Biochemist: How does a nanobody grip a site where hydrophobic side chains on helices and strands lie among lysines and arginines? It must cover the greasy surface while accommodating the charges.

The target is an EthD domain-containing protein from an unclassified Rhodococcus: MVKLIILIKRRPDITHAEFRDRYERHASLALNYLKDVLIDYRRSYPVKEHPYMSAETGIEPSQFEYDVVTEMRLRSKEDLNVLFSILAEPKVKEVIRADGETFQDPTSIRILVCEEERSKLSDDTVTF

The starting nanobody, numbered sequentially rather than by an antibody scheme, is: EVQLVESGGGLVQAGGSLRLSCVASGIIGDDSVMAWYRQPPGNERDWVATILGDYTSYADSVKGRFTVSRDNAKNTLYLQMNSLEPEDTATYYCWDWIRDIWGQGTLVTVSS

Structural biologist: All structures and binding effects here are computed, and would need experiments to confirm them.

Biochemist: In the model, does W97Y tighten or loosen the complex?

Structural biologist: Neither, so the start remains the working design. In CDR3, Trp97 rests against target Lys93, whereas tyrosine meets target Leu87 and Ile111. Both make a backbone hydrogen bond to target Arg97, suggesting an even trade in packing.

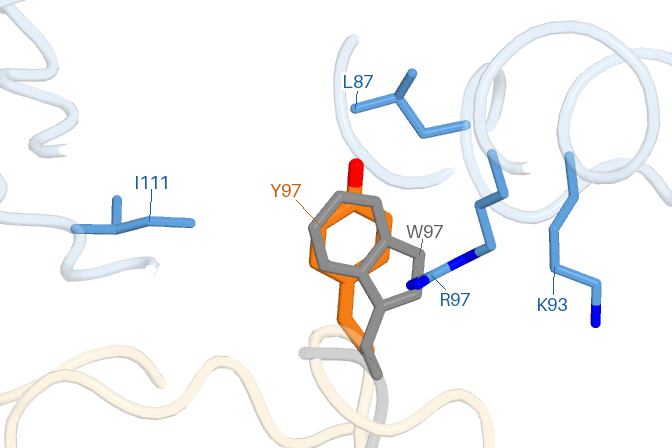
W97Y, old side chain gray and new orange, with target Leu87, Lys93, Arg97 and Ile111 in blue. In every panel, a dashed line is a polar contact in that particular model; the discussion ignores those that don't recur across predictions.

Biochemist: How is binding affected by S57R?

Structural biologist: Negatively, the prediction says. Ser57 in CDR2 grazes target Asn81, and the mutant has no reliable placement. Arginine may be too bulky here.

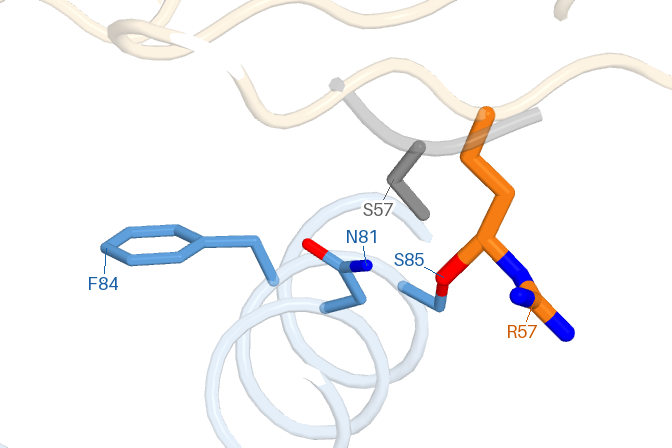
S57R with target Asn81, Phe84 and Ser85.

Biochemist: Is S57G worth synthesizing for tighter binding?

Structural biologist: Likely yes: predicted binding improves, and it becomes the working design. Glycine brushes target Phe84 as well as Asn81. Such light contacts explain little, though losing the side chain may ease the fit.

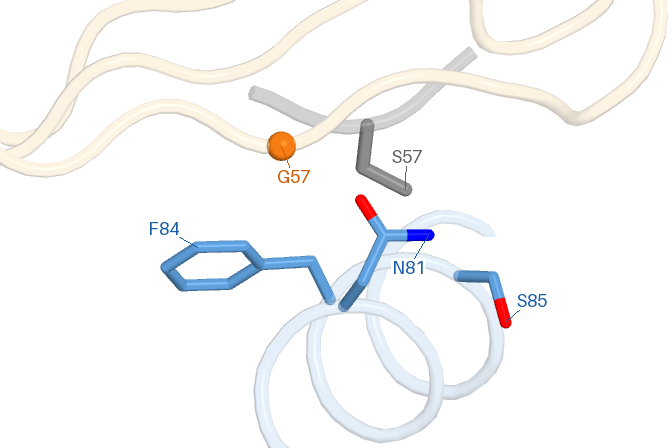
S57G with target Asn81, Phe84 and Ser85.

Biochemist: Is the binder improved by D100I?

Structural biologist: It appears not; predicted binding is far worse. Asp100 in CDR3 forms a salt bridge with target Lys93 and lies against Arg97. The mutant cannot be placed confidently, plausibly because isoleucine offers those cations no countercharge.

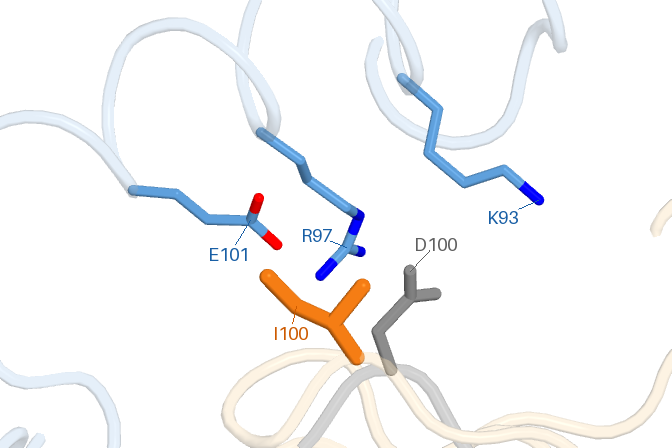
D100I with target Lys93, Arg97 and Glu101.

Biochemist: Do D31N and Y55R together tighten or loosen the modelled complex?

Structural biologist: They loosen it greatly, leaving no dependable arrangement. Asp31 in CDR1 pairs with target Arg110, while Tyr55 in CDR2 contacts target Lys77, Leu80 and Val113. Removing an acid and adding a cation could both hurt near basic residues, but their effects are inseparable here.

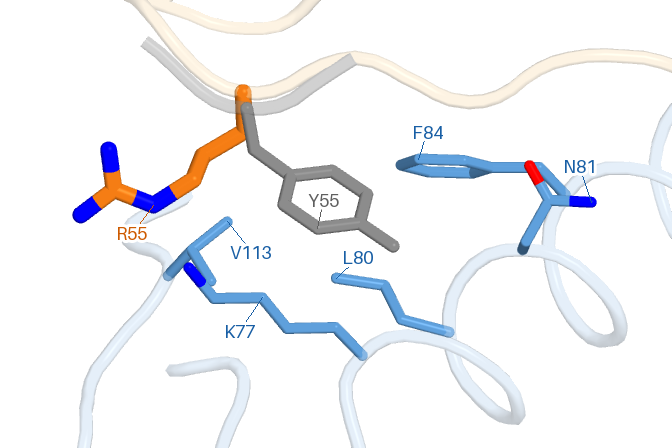
Y55R laid onto the earlier design's pose, with target Lys77, Leu80 and Val113.

Biochemist: How do L52N and R99F together affect binding?

Structural biologist: Very negatively in the model, with the mutant's placement uncertain. Leu52 in CDR2 nestles against target Phe84, Ile111 and Val113, while Arg99 in CDR3 only skims target Arg97. Asparagine probably suits that greasy patch poorly, though either change could be responsible.

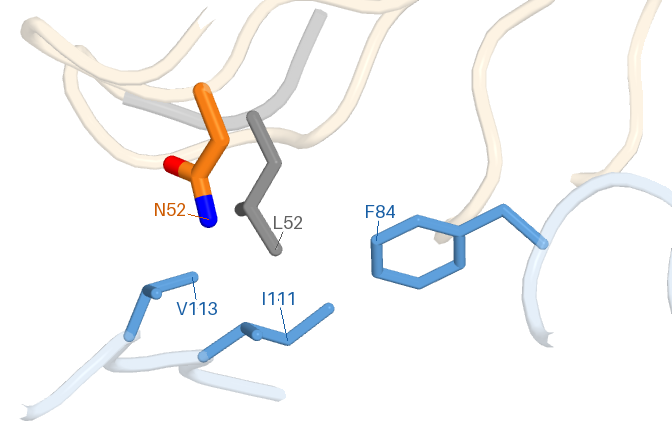
L52N with target Phe84, Ile111 and Val113.

Biochemist: Is D100Q worth making?

Structural biologist: No, it is predicted to bind worse, and no trustworthy complex emerges. Glutamine is polar but cannot replace the salt bridge to target Lys93, suggesting that charge itself matters.

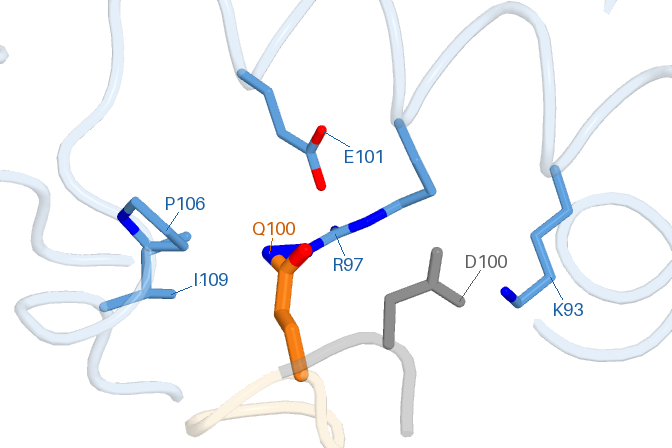
D100Q with target Lys93, Arg97 and Glu101.

Biochemist: Does Y55F with W97V improve the binder?

Structural biologist: Apparently not; predicted binding holds level, and neither change is kept. Phe55 still touches target Lys77 and Leu80, but loses Val113 and the hydrogen bond to Lys77's backbone. Binder residues 97 and 98 lose their backbone hydrogen bonds to target Arg97. Binder Val33 gains contact with target Ile111, perhaps compensating.

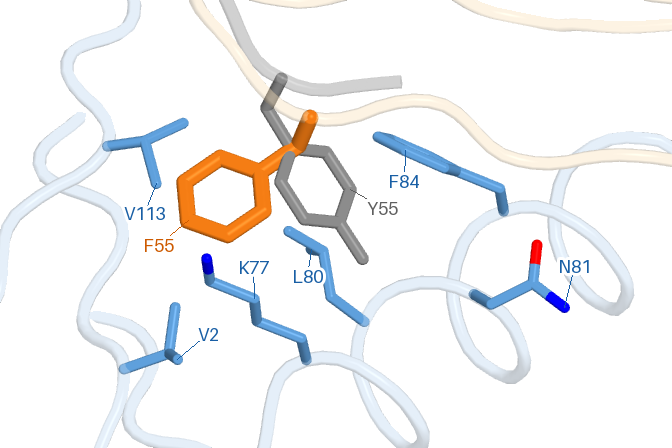
Y55F with target Lys77, Leu80 and Val113.

Biochemist: Does D100V tighten or loosen the modelled complex?

Structural biologist: It loosens it greatly, and the binding geometry becomes uncertain. Like isoleucine, valine substitutes hydrocarbon for the carboxylate beside target Lys93 and Arg97, presumably sacrificing their attraction.

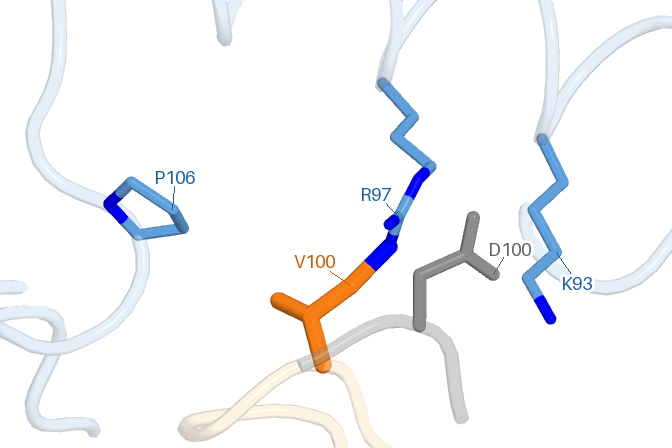
D100V with target Lys93, Arg97 and Pro106.

Biochemist: How is binding affected by S32Y plus Y55F?

Structural biologist: Very positively in the prediction, making this the working design. Ser32 in CDR1 has no consistent partner, whereas tyrosine lies against target Arg110 and hydrogen-bonds to it. Phe55 keeps target Leu80 and trades Lys77 and Val113 for Asn81 and Phe84. Target Ile111 also gains a backbone-to-backbone hydrogen bond with binder Asp31 and packing from binder Val33. CDR1 seems better seated on the strand, but the credit belongs to the pair.

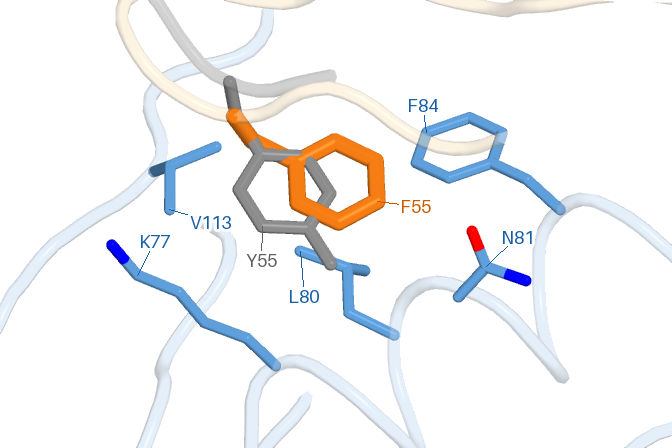
Y55F with target Lys77, Leu80, Asn81, Phe84 and Val113.

Biochemist: Is T50F worth synthesizing?

Structural biologist: No, it is expected to bind far worse. Thr50 in CDR2 touches target Phe84, and phenylalanine adds Leu80 and Asn81. However, binder Phe55 shifts off target Asn81 and Phe84, and binder Trp47 loses target Ala88. The new ring may crowd its neighbours.

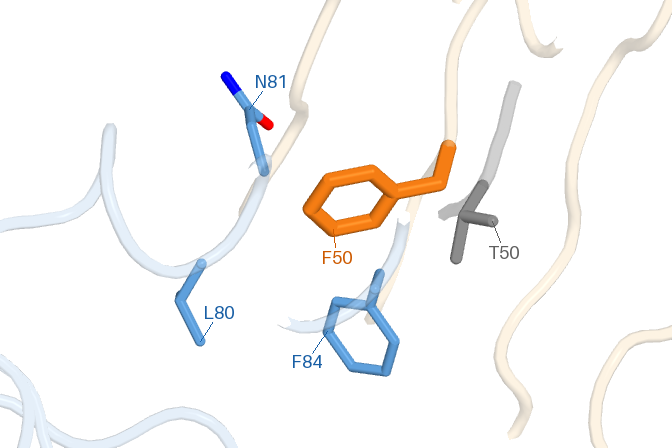
T50F with target Leu80, Asn81 and Phe84.

Biochemist: Is the binder improved by G57S?

Structural biologist: It appears not; predicted binding worsens sharply, so glycine stays. The restored serine presses on target Asn81, which glycine only grazes, and binder Phe55 picks up target Lys77. Added contact evidently need not help; this position may need glycine's smallness or backbone freedom.

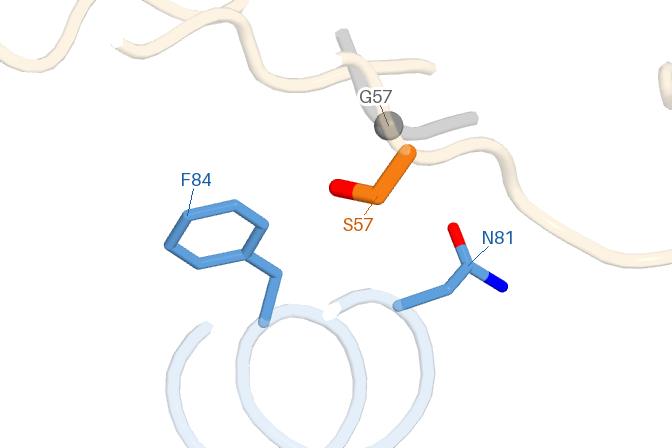
G57S with target Asn81 and Phe84.

Biochemist: In the model, does W95I tighten or loosen the complex?

Structural biologist: It tightens it greatly and joins the working design. Trp95 in CDR3 leans on target Lys93, which isoleucine scarcely reaches. Binder Trp97 now lies against that lysine and moves its backbone hydrogen bond there from target Arg97. Framework Tyr37 gains packing against target Ala88, and binder Asp100 escapes the like charge of target Glu101, although binder Leu52 loses target Phe84. Less bulk probably lets the loop settle.

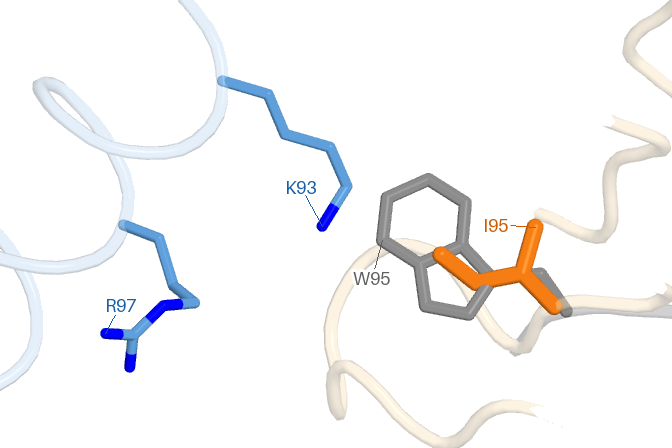
W95I with target Lys93 and Arg97.

Biochemist: How is binding affected by Y58S?

Structural biologist: It isn't, really, in the prediction, so tyrosine stays. This CDR2 residue hydrogen-bonds to target Asn81 through its backbone, which serine does too.

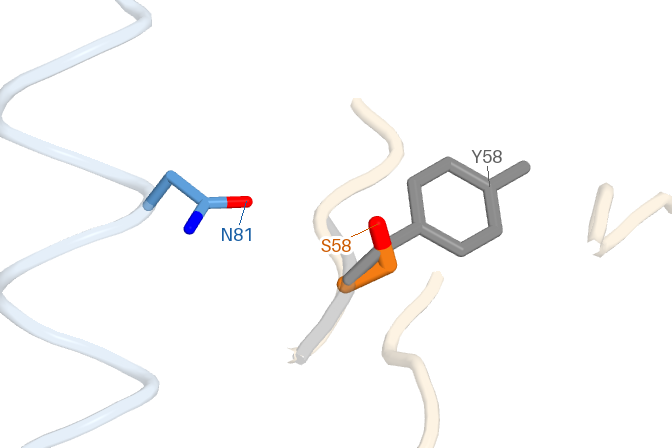
Y58S with target Asn81.

Biochemist: Is Y58H worth making for tighter binding?

Structural biologist: Probably not; computed binding looks unchanged. The same backbone bond to target Asn81 persists, suggesting the side chain matters little.

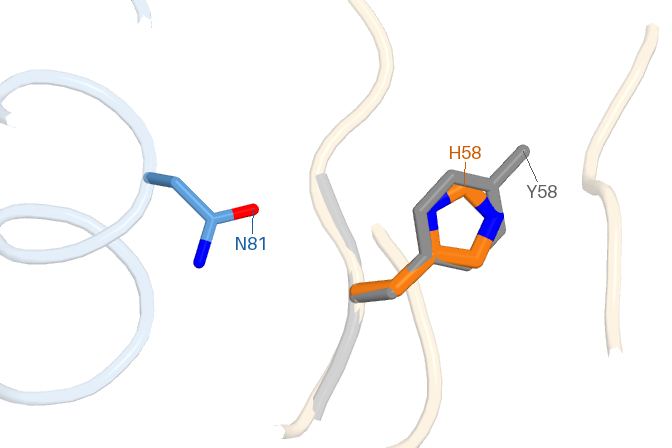
Y58H with target Asn81.

Biochemist: Does F55M with D100G improve the binder?

Structural biologist: It appears not; modelled binding worsens. Met55 keeps target Leu80 but exchanges Asn81 and Phe84 for Lys77 and Val113. Gly100 forfeits the salt bridges that aspartate now makes to target Lys93 and Arg97, and binder Tyr37 loses its packing against target Ala88. This mutant alone cannot apportion the cost.

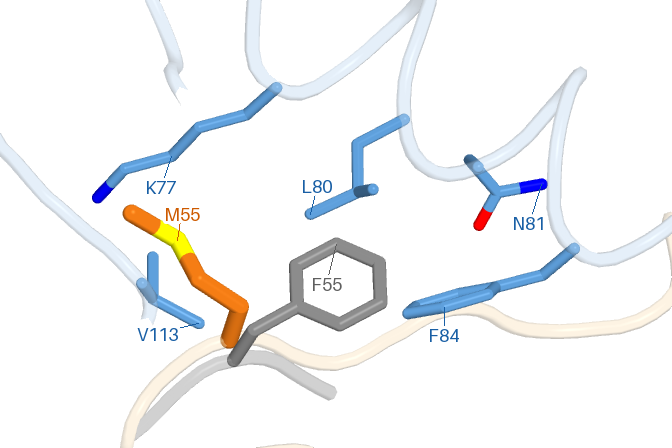
F55M with target Lys77, Leu80, Asn81, Phe84 and Val113.

Biochemist: Does F55M alone tighten or loosen the modelled complex?

Structural biologist: Neither, so phenylalanine stays. Flexible, hydrophobic methionine makes the same exchange of partners, and binder Trp97 loses its backbone bond to target Lys93 without evident cost. That points to D100G as the liability in the pair.

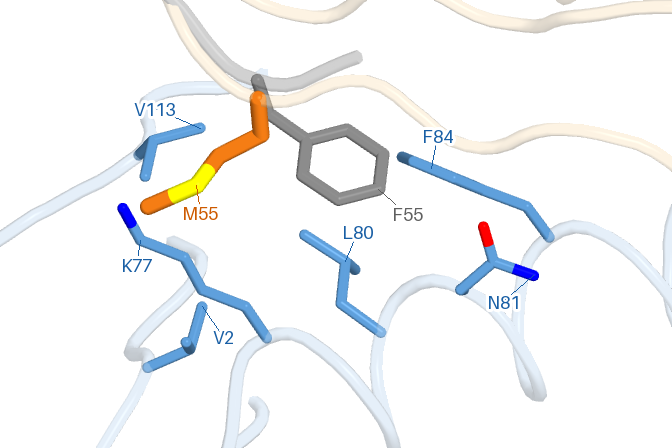
F55M with target Lys77, Leu80, Phe84 and Val113.

Biochemist: How does Y32W affect binding?

Structural biologist: Hardly at all in the prediction, and it is not kept. Tryptophan gives up tyrosine's contacts with target Arg110, and binder Trp97 loses target Phe84. A new hydrogen bond from binder Arg99 to the backbone of target Thr107 may offset this.

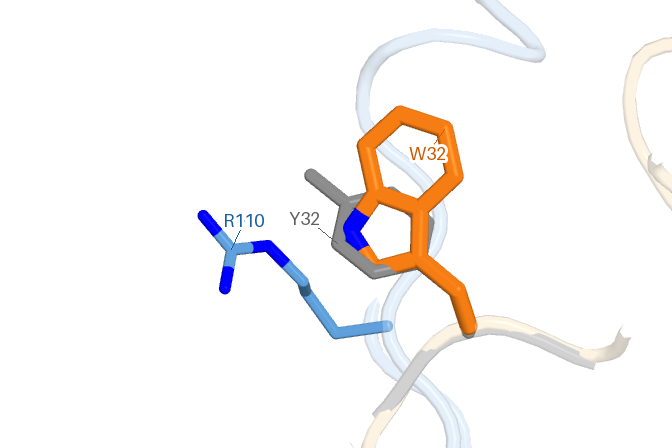
Y32W with target Arg110.

Biochemist: Is L52Q worth synthesizing?

Structural biologist: No, predicted binding is worse. Glutamine keeps leucine's contacts with target Ile111 and Val113, hydrogen-bonds to their backbones and reaches Leu112, while binder Trp97 loses target Phe84. The new bonds may not repay the cost of stripping water from an amide.

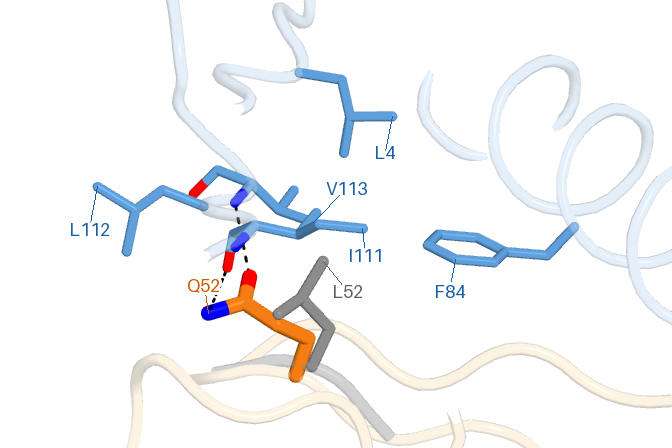
L52Q with target Phe84, Ile111, Leu112 and Val113.

Biochemist: Which design is best overall?

Structural biologist: The one carrying S32Y, Y55F, S57G and W95I. It has a confidently modelled interface and is predicted to bind far better than the start.

Its sequence is: EVQLVESGGGLVQAGGSLRLSCVASGIIGDDYVMAWYRQPPGNERDWVATILGDFTGYADSVKGRFTVSRDNAKNTLYLQMNSLEPEDTATYYCIDWIRDIWGQGTLVTVSS

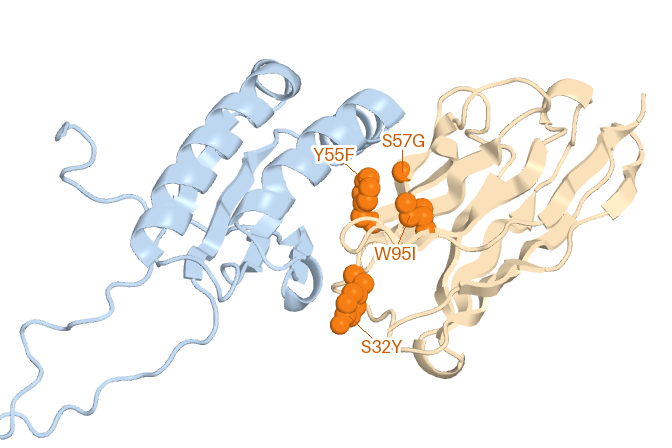
The final complex, target pale blue and binder pale orange, with side chains that differ from the start as orange spheres.

Biochemist: What does this target want from a binder?

Structural biologist: The predictions favor a hydrophobic centre flanked by acids. Binder Val33, Leu52 and Ile98 cover the target around Ile111, while binder Trp47, Thr50, Phe55 and Trp97 surround target Phe84. Binder Asp100 pairs with target Lys93 and Arg97, and every mutant replacing it fares worse. Binder Asp31 pairs with target Arg110, though it is never changed alone.

On the binder, they also favor glycine at 57, isoleucine over tryptophan at 95, and leucine at 52. Tyrosine or tryptophan serves at 32, phenylalanine or methionine serves at 55, and 58 is tolerant. They argue against neutralizing 100, putting a polar amide at 52, or adding bulk at 50 or 57, even when that brings extra contacts.